Client: Here is the target, a DUF2442 domain-containing protein: MIYPIAGYKGGNKISRIINVTANDDYTLLIEFEHGNQIRFNMEEMVRKLPYNAISDLEIFKKFRVEDTAICWDADKPTLIPLRLTVDNILFTIRG

And here is the starting nanobody: EVQLVESGGGVVQPGGSLRLSCAASGFTFSKHSMYWYRQAAGIERELIAAINSRGYADYVDSVKGRFTISRDNSENTMYLQMNSLRAEDTGLYYCATILPSSPNPYNVYWGQGTLVTVSS

This is the structural model for those sequences.
């Protein structure tokens, strides 16, 4: 299921991510300011590189939210941090 | 405490095969993804293969078709079968895992490495 995409330019503030919920089925419910939502399914993505790094549910559910990205960062940069940007999400769901 | 111990490295001729093992302890092996990395002299450690807790495997292009990652959850052991070895496969091979942490989502844990030398 795909919800309307947030982020409108012109006369309005650019929408940002205000909340993310991770579910046991590897879906993210991404809520934007002004009420728009995306339900993003990562189940196939976590089977493959590079998103295999968050395929463990305990790690999948532990993320940091930025204005336009969802991040799974290490405390020390011994791995490249995994980021899922709004642009990545929009590219994936076009289709 | 988390421990990862690699073994099975050695010297082999081009076209040969080796099987690496990674014995794991200190965490619930069956619930976590496992990784093989390698490091050639003078370059950064590179990810080469991953296997998740459900057994789905993926590989970087340079080893796909030649290397096979597998796991035996009853023995807390991950394997890397390396076939059709080439000189560029020479390096130190590490197993790794990623475990949840706080405040960051995860920390990475490494073994000490096992050396693979492919030479004629």
């Amino acid at each position: 299921m795909i919800y309307p995409i947030a982020g409108y330019k012109g006369g309005n503030k650019i929408s940002r991510i205000i909340n993310v919920t991770a579910n046991d089925d590897y879906t993210l419910l991404i809520e934007f300011e002004h009420g728009n939502q995306i339900r993003f399914n990562m189940e196939e993505m976590v089977r493959k590189l590079p998103y295999n790094a968050i395929s463990d549910l305990e790690i999948f559910k532990k993320f940091r939210v930025e204005d336009t990205a969802i991040c799974w960062d290490a405390d020390k940069p011994t791995l490249i941090p995994l980021r899922l940007t709004v642009d990545n999400i929009l590219f994936t769901i076009r289709g | 405490e988390v421990q990862l111990v690699e073994s099975g490295g050695g010297v082999v001729q081009p076209g040969g095969s080796l099987r690496l093992s990674c014995a794991a302890s200190g965490f619930t092996f069956s619930k976590h993804s496992m990784y093989w990395y390698r490091q050639a002299a003078g370059i950064e450690r590179e990810l080469i293969a991953a296997i998740n807790s459900r057994g789905y495997a993926d590989y970087v292009d340079s080893v796909k078709g030649r290397f096979t990652i597998s796991r035996d959850n009853s023995e807390n052991t991950m394997y890397l079968q390396m076939n059709s070895l080439r000189a560029e496969d020479t390096g130190l091979y590490y197993c790794a895992t990623i475990l949840p942490s706080s405040p960051n989502p995860y920390n990475v844990y490494w073994g000490q490495g096992t050396l693979v030398t492919v030479s004629s």

How does it sit?

Consultant: The structures and binding effects I describe are predictions, not experimental results. Numbering runs sequentially along each chain, with no antibody scheme, and all mutations are the binder's.

In CDR1, H32 and S33 hydrogen-bond to target D56. In CDR2, R54 forms a salt bridge with target E43, while Y56 and D58 lie along target R47, K48 and L49. CDR3 uses I98, P100 and Y106 to surround target I59, and extends to the target's W72 to D75 stretch.

Client: What does the first step, K31Q+Y56K, do to the bound state?

Consultant: It is predicted to destabilise it. Binder K31 only grazes target D56, but Y56 rests against target R47. The variant has no reliable placement, so its contacts are unknown. Lysine at 56 may trade useful packing for repulsion from that arginine. The start remains the parent sequence, the design each step builds on.

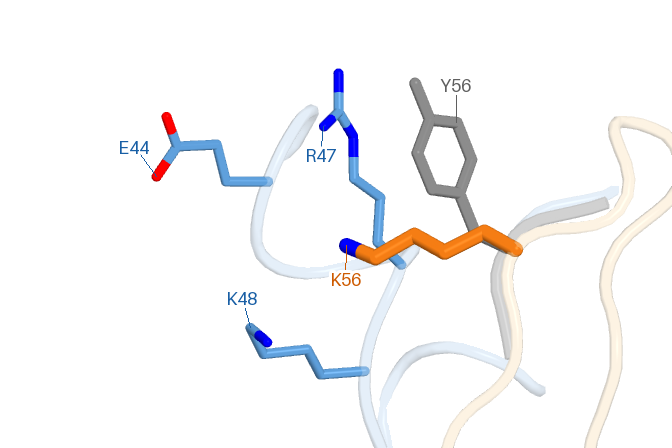
Y56K is overlaid on the parent pose near target E44, R47 and K48, with the old side chain gray, the new one orange and target residues blue. Only one of the repeated predictions is pictured each time, with dashes for its possible hydrogen bonds; some don't hold up in repeat predictions, and the text doesn't count them.

Client: Does S33K+D58Y+I98V give better affinity than the parent sequence?

Consultant: No, predicted affinity is poorer. In the parent, S33 hydrogen-bonds to target S55 and D56, D58 bonds to the backbone of target L49, and I98 touches target A53 and I59. With three sites altered and the new pose uncertain, no single mutation can take the blame.

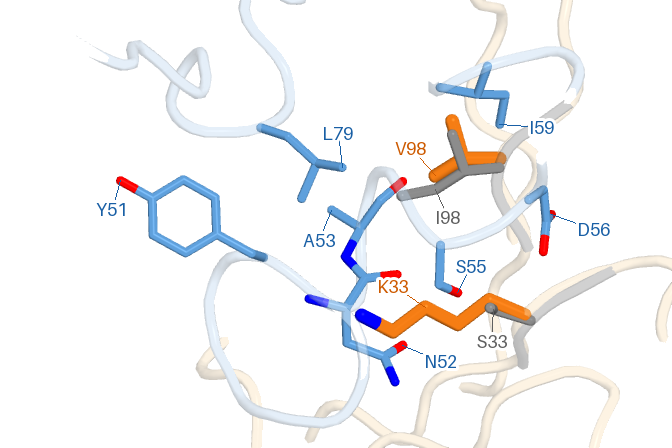
S33K and I98V are overlaid on the parent pose near target A53, S55, D56 and I59.

Client: Is K31R+H32K better, worse or the same for binding?

Consultant: Worse, by prediction. Binder H32 hydrogen-bonds to target D56, with K31 at the fringe. Positive side chains would seem to suit this acidic patch, so the old contacts don't explain the loss, and the new ones are unresolved.

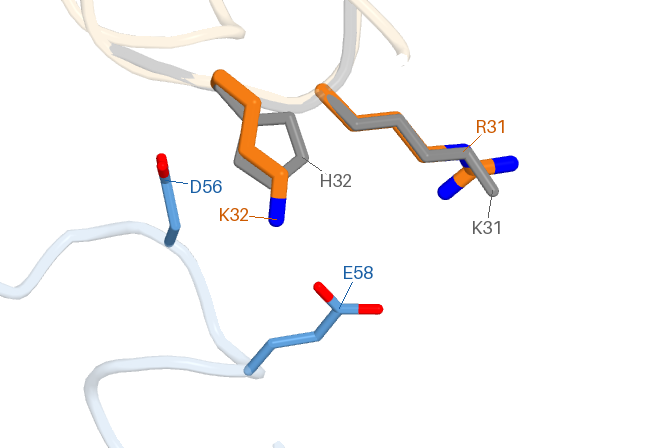
K31R and H32K are overlaid on the parent pose beside target D56 and E58.

Client: Which binds more strongly, D58Q+Y59I or the parent sequence?

Consultant: The parent, as modelled. Binder Y59 hardly reaches target L49, whereas D58 lies against target K48 and L49 and bonds to the latter's backbone. The variant's placement is unclear, but losing a negative charge beside a lysine is a plausible cost.

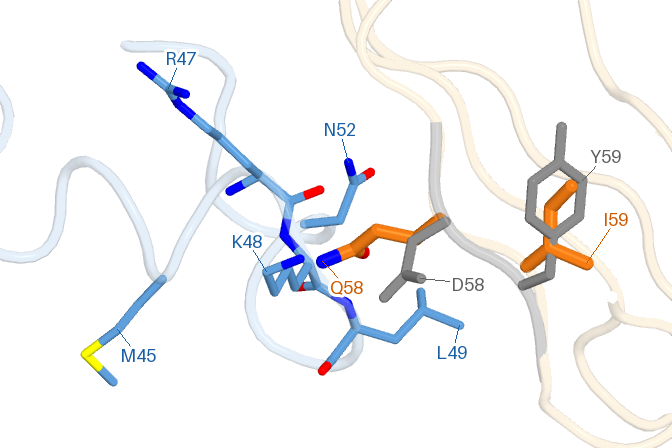
D58Q and Y59I are overlaid on the parent pose near target R47, K48 and L49.

Client: How does H32K+P100V+N107H affect the bound state?

Consultant: It is predicted to stabilise it, and this becomes the parent sequence. Binder K32 replaces a hydrogen bond to target D56 with a salt bridge. V100 keeps proline's contacts with target E58 and I59 and adds target K62. H107 has no steady partner, where asparagine grazed target D75. Binder Y106 takes over from S101 in hydrogen-bonding to target K62, while binder Y35 and I98 lose their links to target N52 and A53. The salt bridge and broader packing may help, but H32K also appears in the poorer K31R+H32K, so it guarantees no gain.

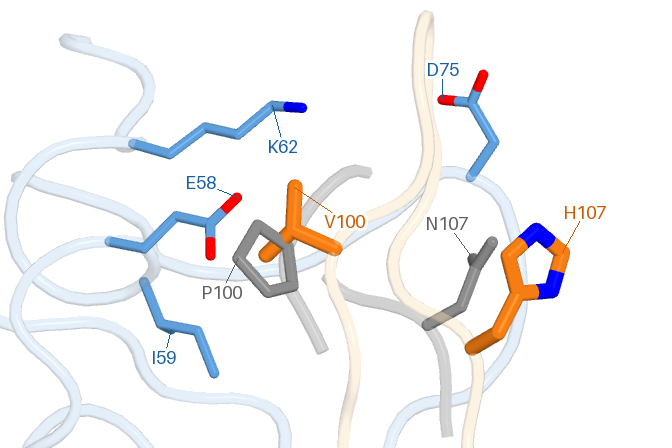
P100V and N107H are shown with target E58, I59, K62 and D75.

Client: Does S33G+R54K improve on this parent's affinity?

Consultant: No, computed affinity falls. Glycine removes the hydroxyl that binder S33 offers target S55 and D56. Lysine keeps the charge of binder R54 but may pair less well with target E43. Both are inferences, since no dependable pose emerges.

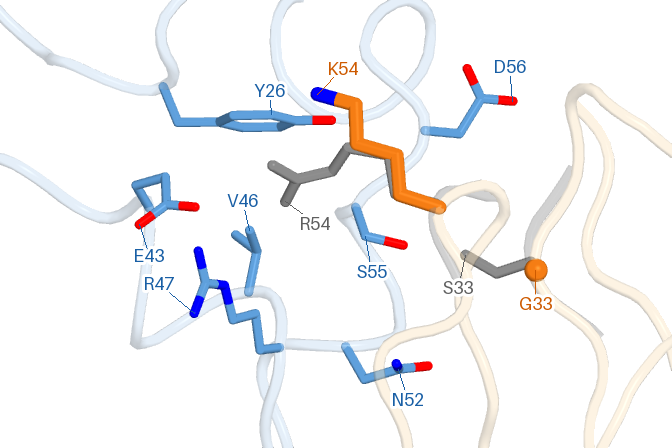
S33G and R54K are shown with target E43, R47, S55 and D56.

Client: Is R54W+A57W better, worse or the same?

Consultant: It is predicted to bind worse. Binder R54 pairs with target E43, though close to the like-charged target R47, which binder A57 just brushes. Two tryptophans may crowd this stretch, but the variant cannot be placed well enough to tell.

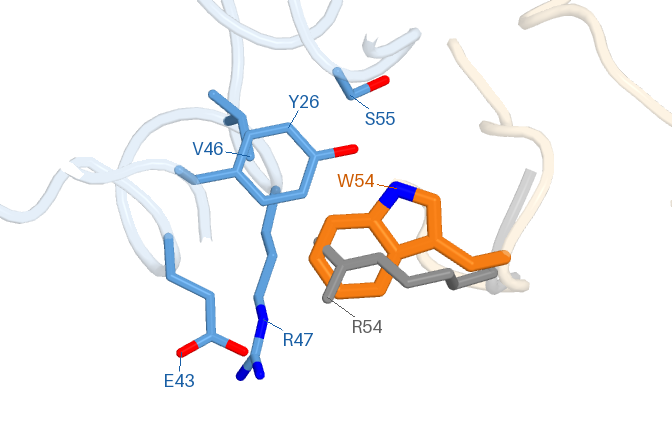
R54W is shown with target Y26, E43 and R47.

Client: How does S33E+D58S+I98L rank against the parent sequence?

Consultant: The parent is expected to bind far more strongly. Glutamate would put a negative charge where binder S33 bonds to target D56. The other mutations could loosen D58's hold on target L49 and I98's fit against target I59 and L79. The new contacts are unknown.

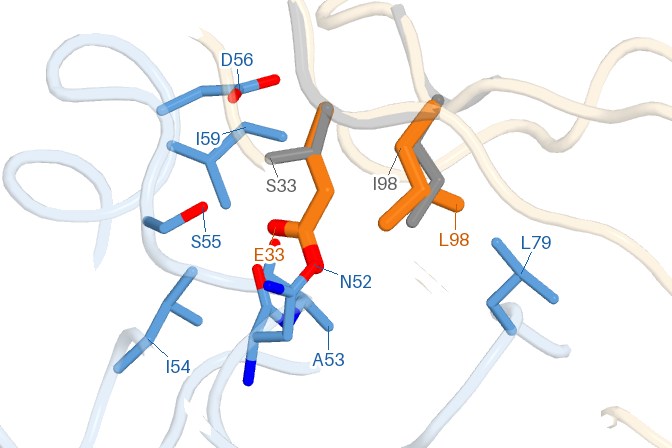
S33E and I98L are overlaid on the parent pose near target S55, D56, I59 and L79.

Client: What is the impact of D58L+S101F on the bound state?

Consultant: A large predicted destabilisation, with no trustworthy pose. Leucine's side chain cannot reproduce binder D58's hydrogen bond to the target L49 backbone. Binder S101 only skims target K62, and phenylalanine may be awkward there too.

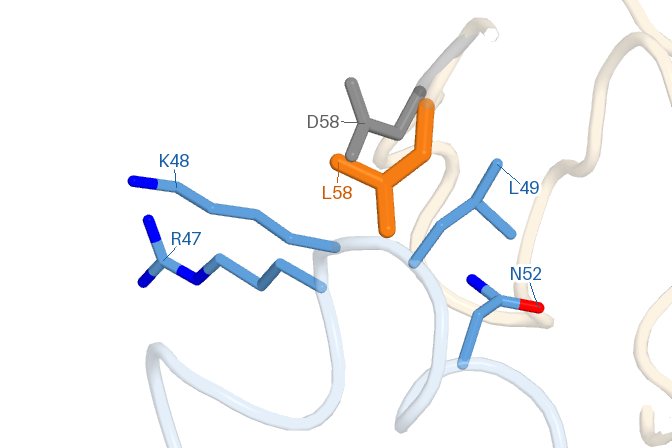
D58L is overlaid on the parent pose beside target K48 and L49.

Client: Does S33N+V100Y give better affinity?

Consultant: No, modelled affinity is much poorer. Binder S33 bonds to target S55 and D56, and V100 nestles against target E58, I59 and K62. Both replacements are larger and may not fit, although their arrangement is uncertain.

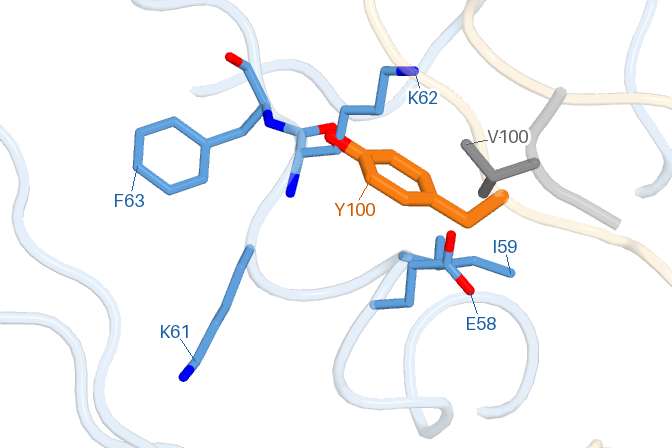
V100Y is overlaid on the parent pose near target E58, I59 and K62.

Client: And P105Y+Y106I: better, worse or the same?

Consultant: Worse, in the prediction. Binder position 105 shifts its contact from target A74 to D75. I106 still touches target I59 and A74 and gains a backbone bond with target D75, but loses tyrosine's bond to the target K62 backbone. Farther away, binder K32 loses its salt bridge and S33 its bond to target S55. New hydrogen bonds from binder Y35 and N52 apparently fail to compensate.

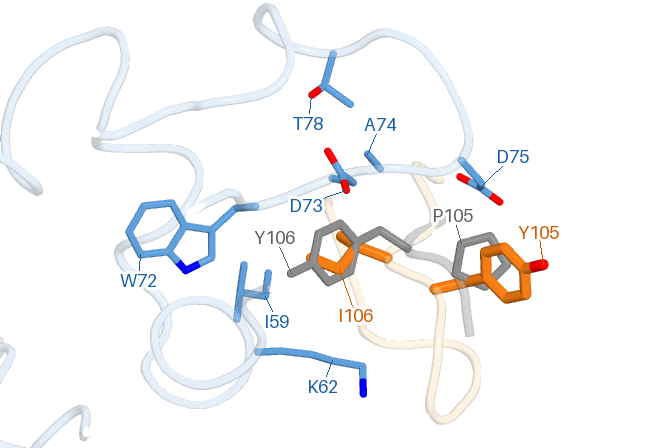
P105Y and Y106I are shown with target I59, K62, A74 and D75.

Client: Which is stronger, D58E+I98T or the parent sequence?

Consultant: The parent, by a wide predicted margin. Glutamate keeps binder D58's charge, but its extra length may spoil the bond to target L49. Threonine brings a smaller, polar group to where I98 meets the hydrophobic target I59 and L79. There is no firm pose to confirm either idea.

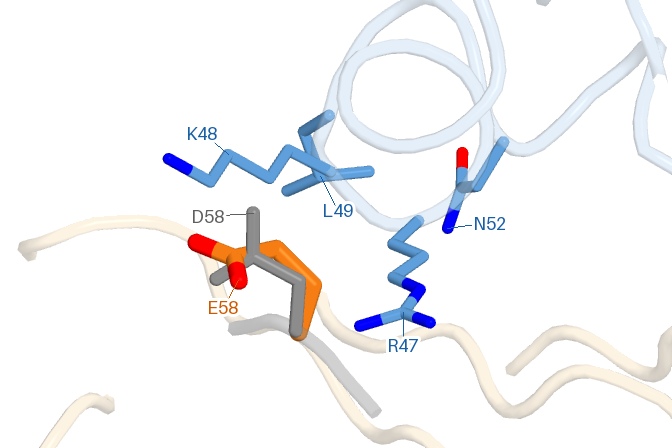
D58E is shown with target R47, K48 and L49.

Client: How would you characterise the bound state with D58L+P105M?

Consultant: Greatly destabilised, by prediction, and its geometry is unresolved. Binder D58 again gives up the carboxylate that bonds to target L49. Replacing P105, which rests on target A74, may also make CDR3 floppier.

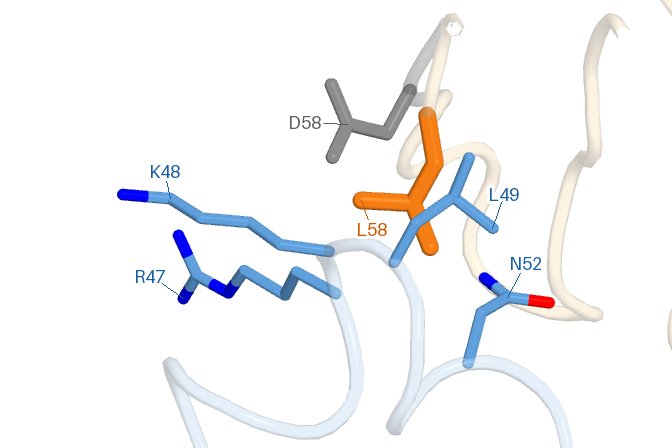
D58L is overlaid on the parent pose near target K48, L49 and N52.

Client: Is affinity better with V100Y+N104W?

Consultant: No, it is computed to be far poorer. Binder V100 fits against target E58, I59 and K62, while N104 scarcely meets that lysine. Neither new ring can be located reliably. Both steps containing V100Y fare badly, which suggests limited room, though neither isolates it.

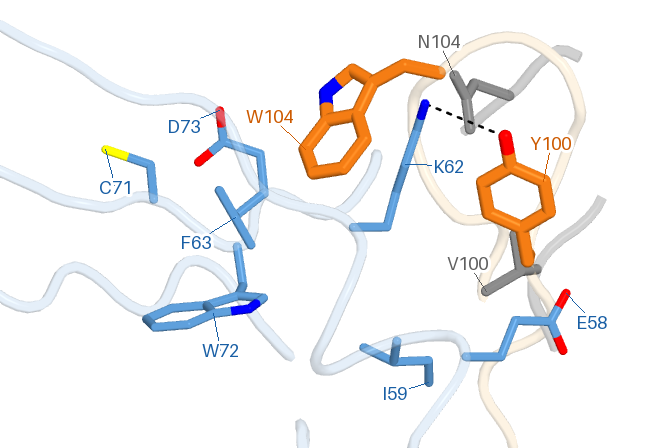
V100Y and N104W are shown with target E58, I59, K62 and D73.

Client: Is A50F+D58R+I98F better, worse or the same?

Consultant: Predicted binding is worse, with no settled pose. Binder A50 touches target N52, and I98 touches target I59 and L79, so phenylalanines could overfill both sites. D58R also puts a positive charge beside target K48.

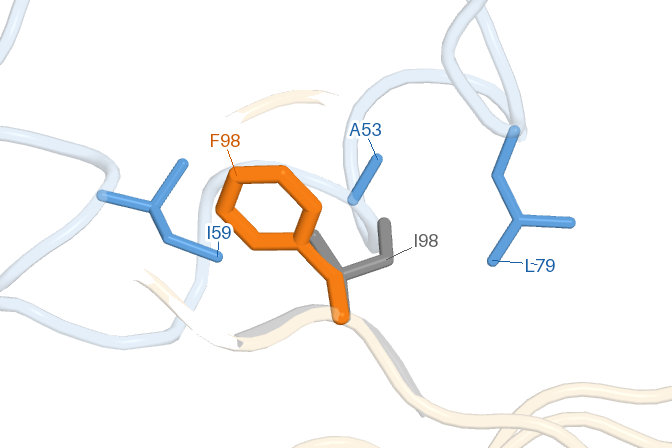
I98F is overlaid on the parent pose among target A53, I59 and L79.

Client: Rank R54W+Y106H against the parent sequence.

Consultant: The variant appears stronger in the prediction and becomes the parent sequence. W54 rests on target Y26, giving up the salt bridge to target E43 but also the like charge near target R47. H106 loses tyrosine's packing on target I59, keeps the bond to the target K62 backbone, and pairs backbone to backbone with target D73 and D75. Binder N104 and P105 also engage target D73. Either mutation could drive the gain, and the earlier R54W+A57W loss may owe more to A57W.

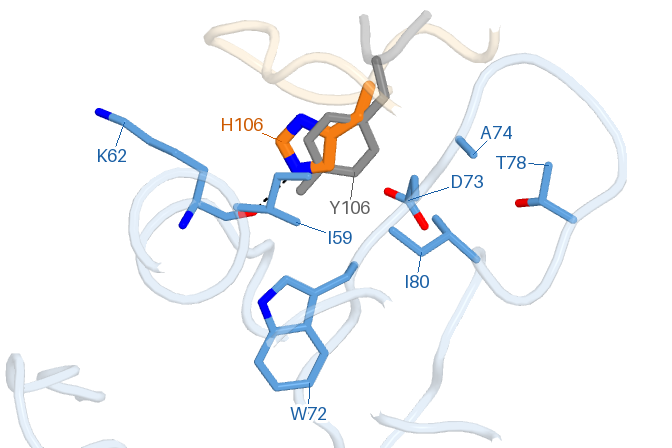
Y106H is shown with target I59, K62, D73 and A74.

Client: What does Y35S+Y56E do to the bound state?

Consultant: It stabilises the modelled complex, and both mutations join the parent sequence. E56 turns packing against target R47 into a salt bridge, a charge preference consistent with the poorer result for K31Q+Y56K. S35 gives up tyrosine's contact with target A53, which binder I98 picks up, and only grazes target N52. Binder S33 swaps its side-chain bonds to target S55 and D56 for one to the target N52 backbone. The salt bridge is an appealing explanation, but Y35S may contribute.

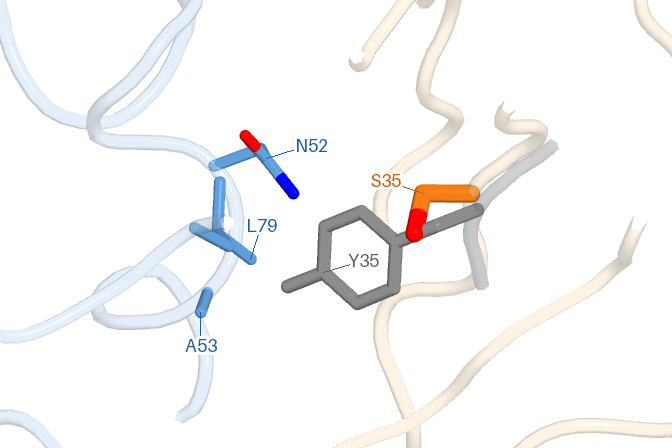
Y35S is shown with target N52, A53 and L79.

Client: Does N52D+D58E give better affinity?

Consultant: No, predicted affinity is much poorer. Binder position 52 stays marginal, near target S55 and now R47. Binder E58 still touches target K48 but loses both packing and the hydrogen bond with target L49. Binder Y37 and A50 lose contacts too, and S33 returns to its earlier partners. This suggests that length matters at 58 as well as charge, though N52D may share the blame.

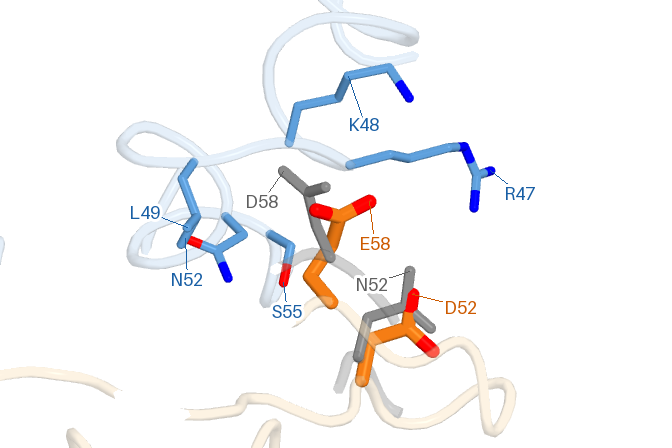
N52D and D58E are shown with target R47, K48, L49 and S55.

Client: Is Y59W+V108I better, worse or the same?

Consultant: About the same in predicted binding, so the parent sequence stays. Binder W59, like tyrosine, hardly meets target L49. I108 keeps valine's backbone bond to target D75 but trades its contacts with target K76 for packing on target I80. Binder W110 also leaves that lysine. The gains and losses may cancel.

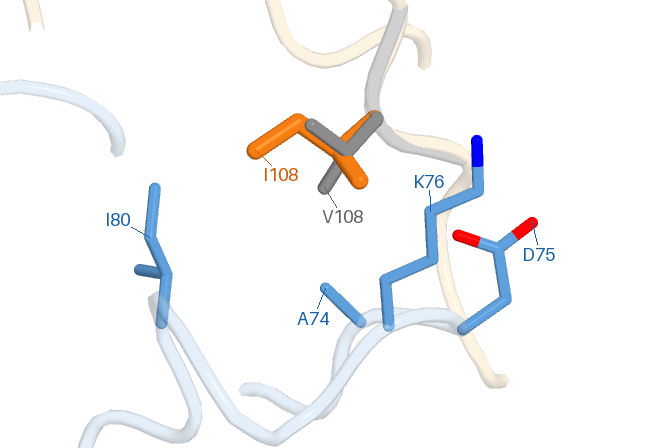
V108I is shown with target D75, K76 and I80.

Client: Which design is best overall?

Consultant: The one carrying H32K+Y35S+R54W+Y56E+P100V+Y106H+N107H. It is predicted to bind far better than the start, with moderate confidence in its interface. Its sequence is: EVQLVESGGGVVQPGGSLRLSCAASGFTFSKKSMSWYRQAAGIERELIAAINSWGEADYVDSVKGRFTISRDNSENTMYLQMNSLRAEDTGLYYCATILVSSPNPHHVYWGQGTLVTVSS

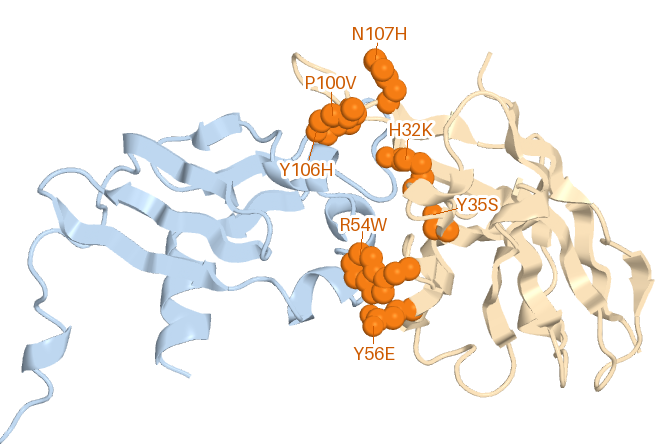
The whole final complex shows the target in pale blue and the binder in pale orange, with side chains that differ from the start as orange spheres.

Client: So what does this target want from a binder?

Consultant: The predictions favor matched charges: lysine at binder 32 for target D56 and E58, and glutamate at binder 56 for target R47. They favor compact hydrophobic side chains, binder I98 and V100, around target I59, and accommodate tryptophan at 54 against target Y26. In CDR3, H106 bonds to the target K62 backbone, while the backbones of binder 106 and 108 hold target D73, D75 and K76. Framework Y37, L47 and W110 add packing.

They also favor keeping a small hydroxyl at binder 33 and a short carboxylate at binder 58, both of which bond to the target's backbone. Every step replacing binder S33, D58 or I98 fares worse, even with conservative substitutions. Avoid those changes, a large ring at binder 100 and positive charge at binder 56. Because the mutations all come in groups, each single-position preference remains an inference.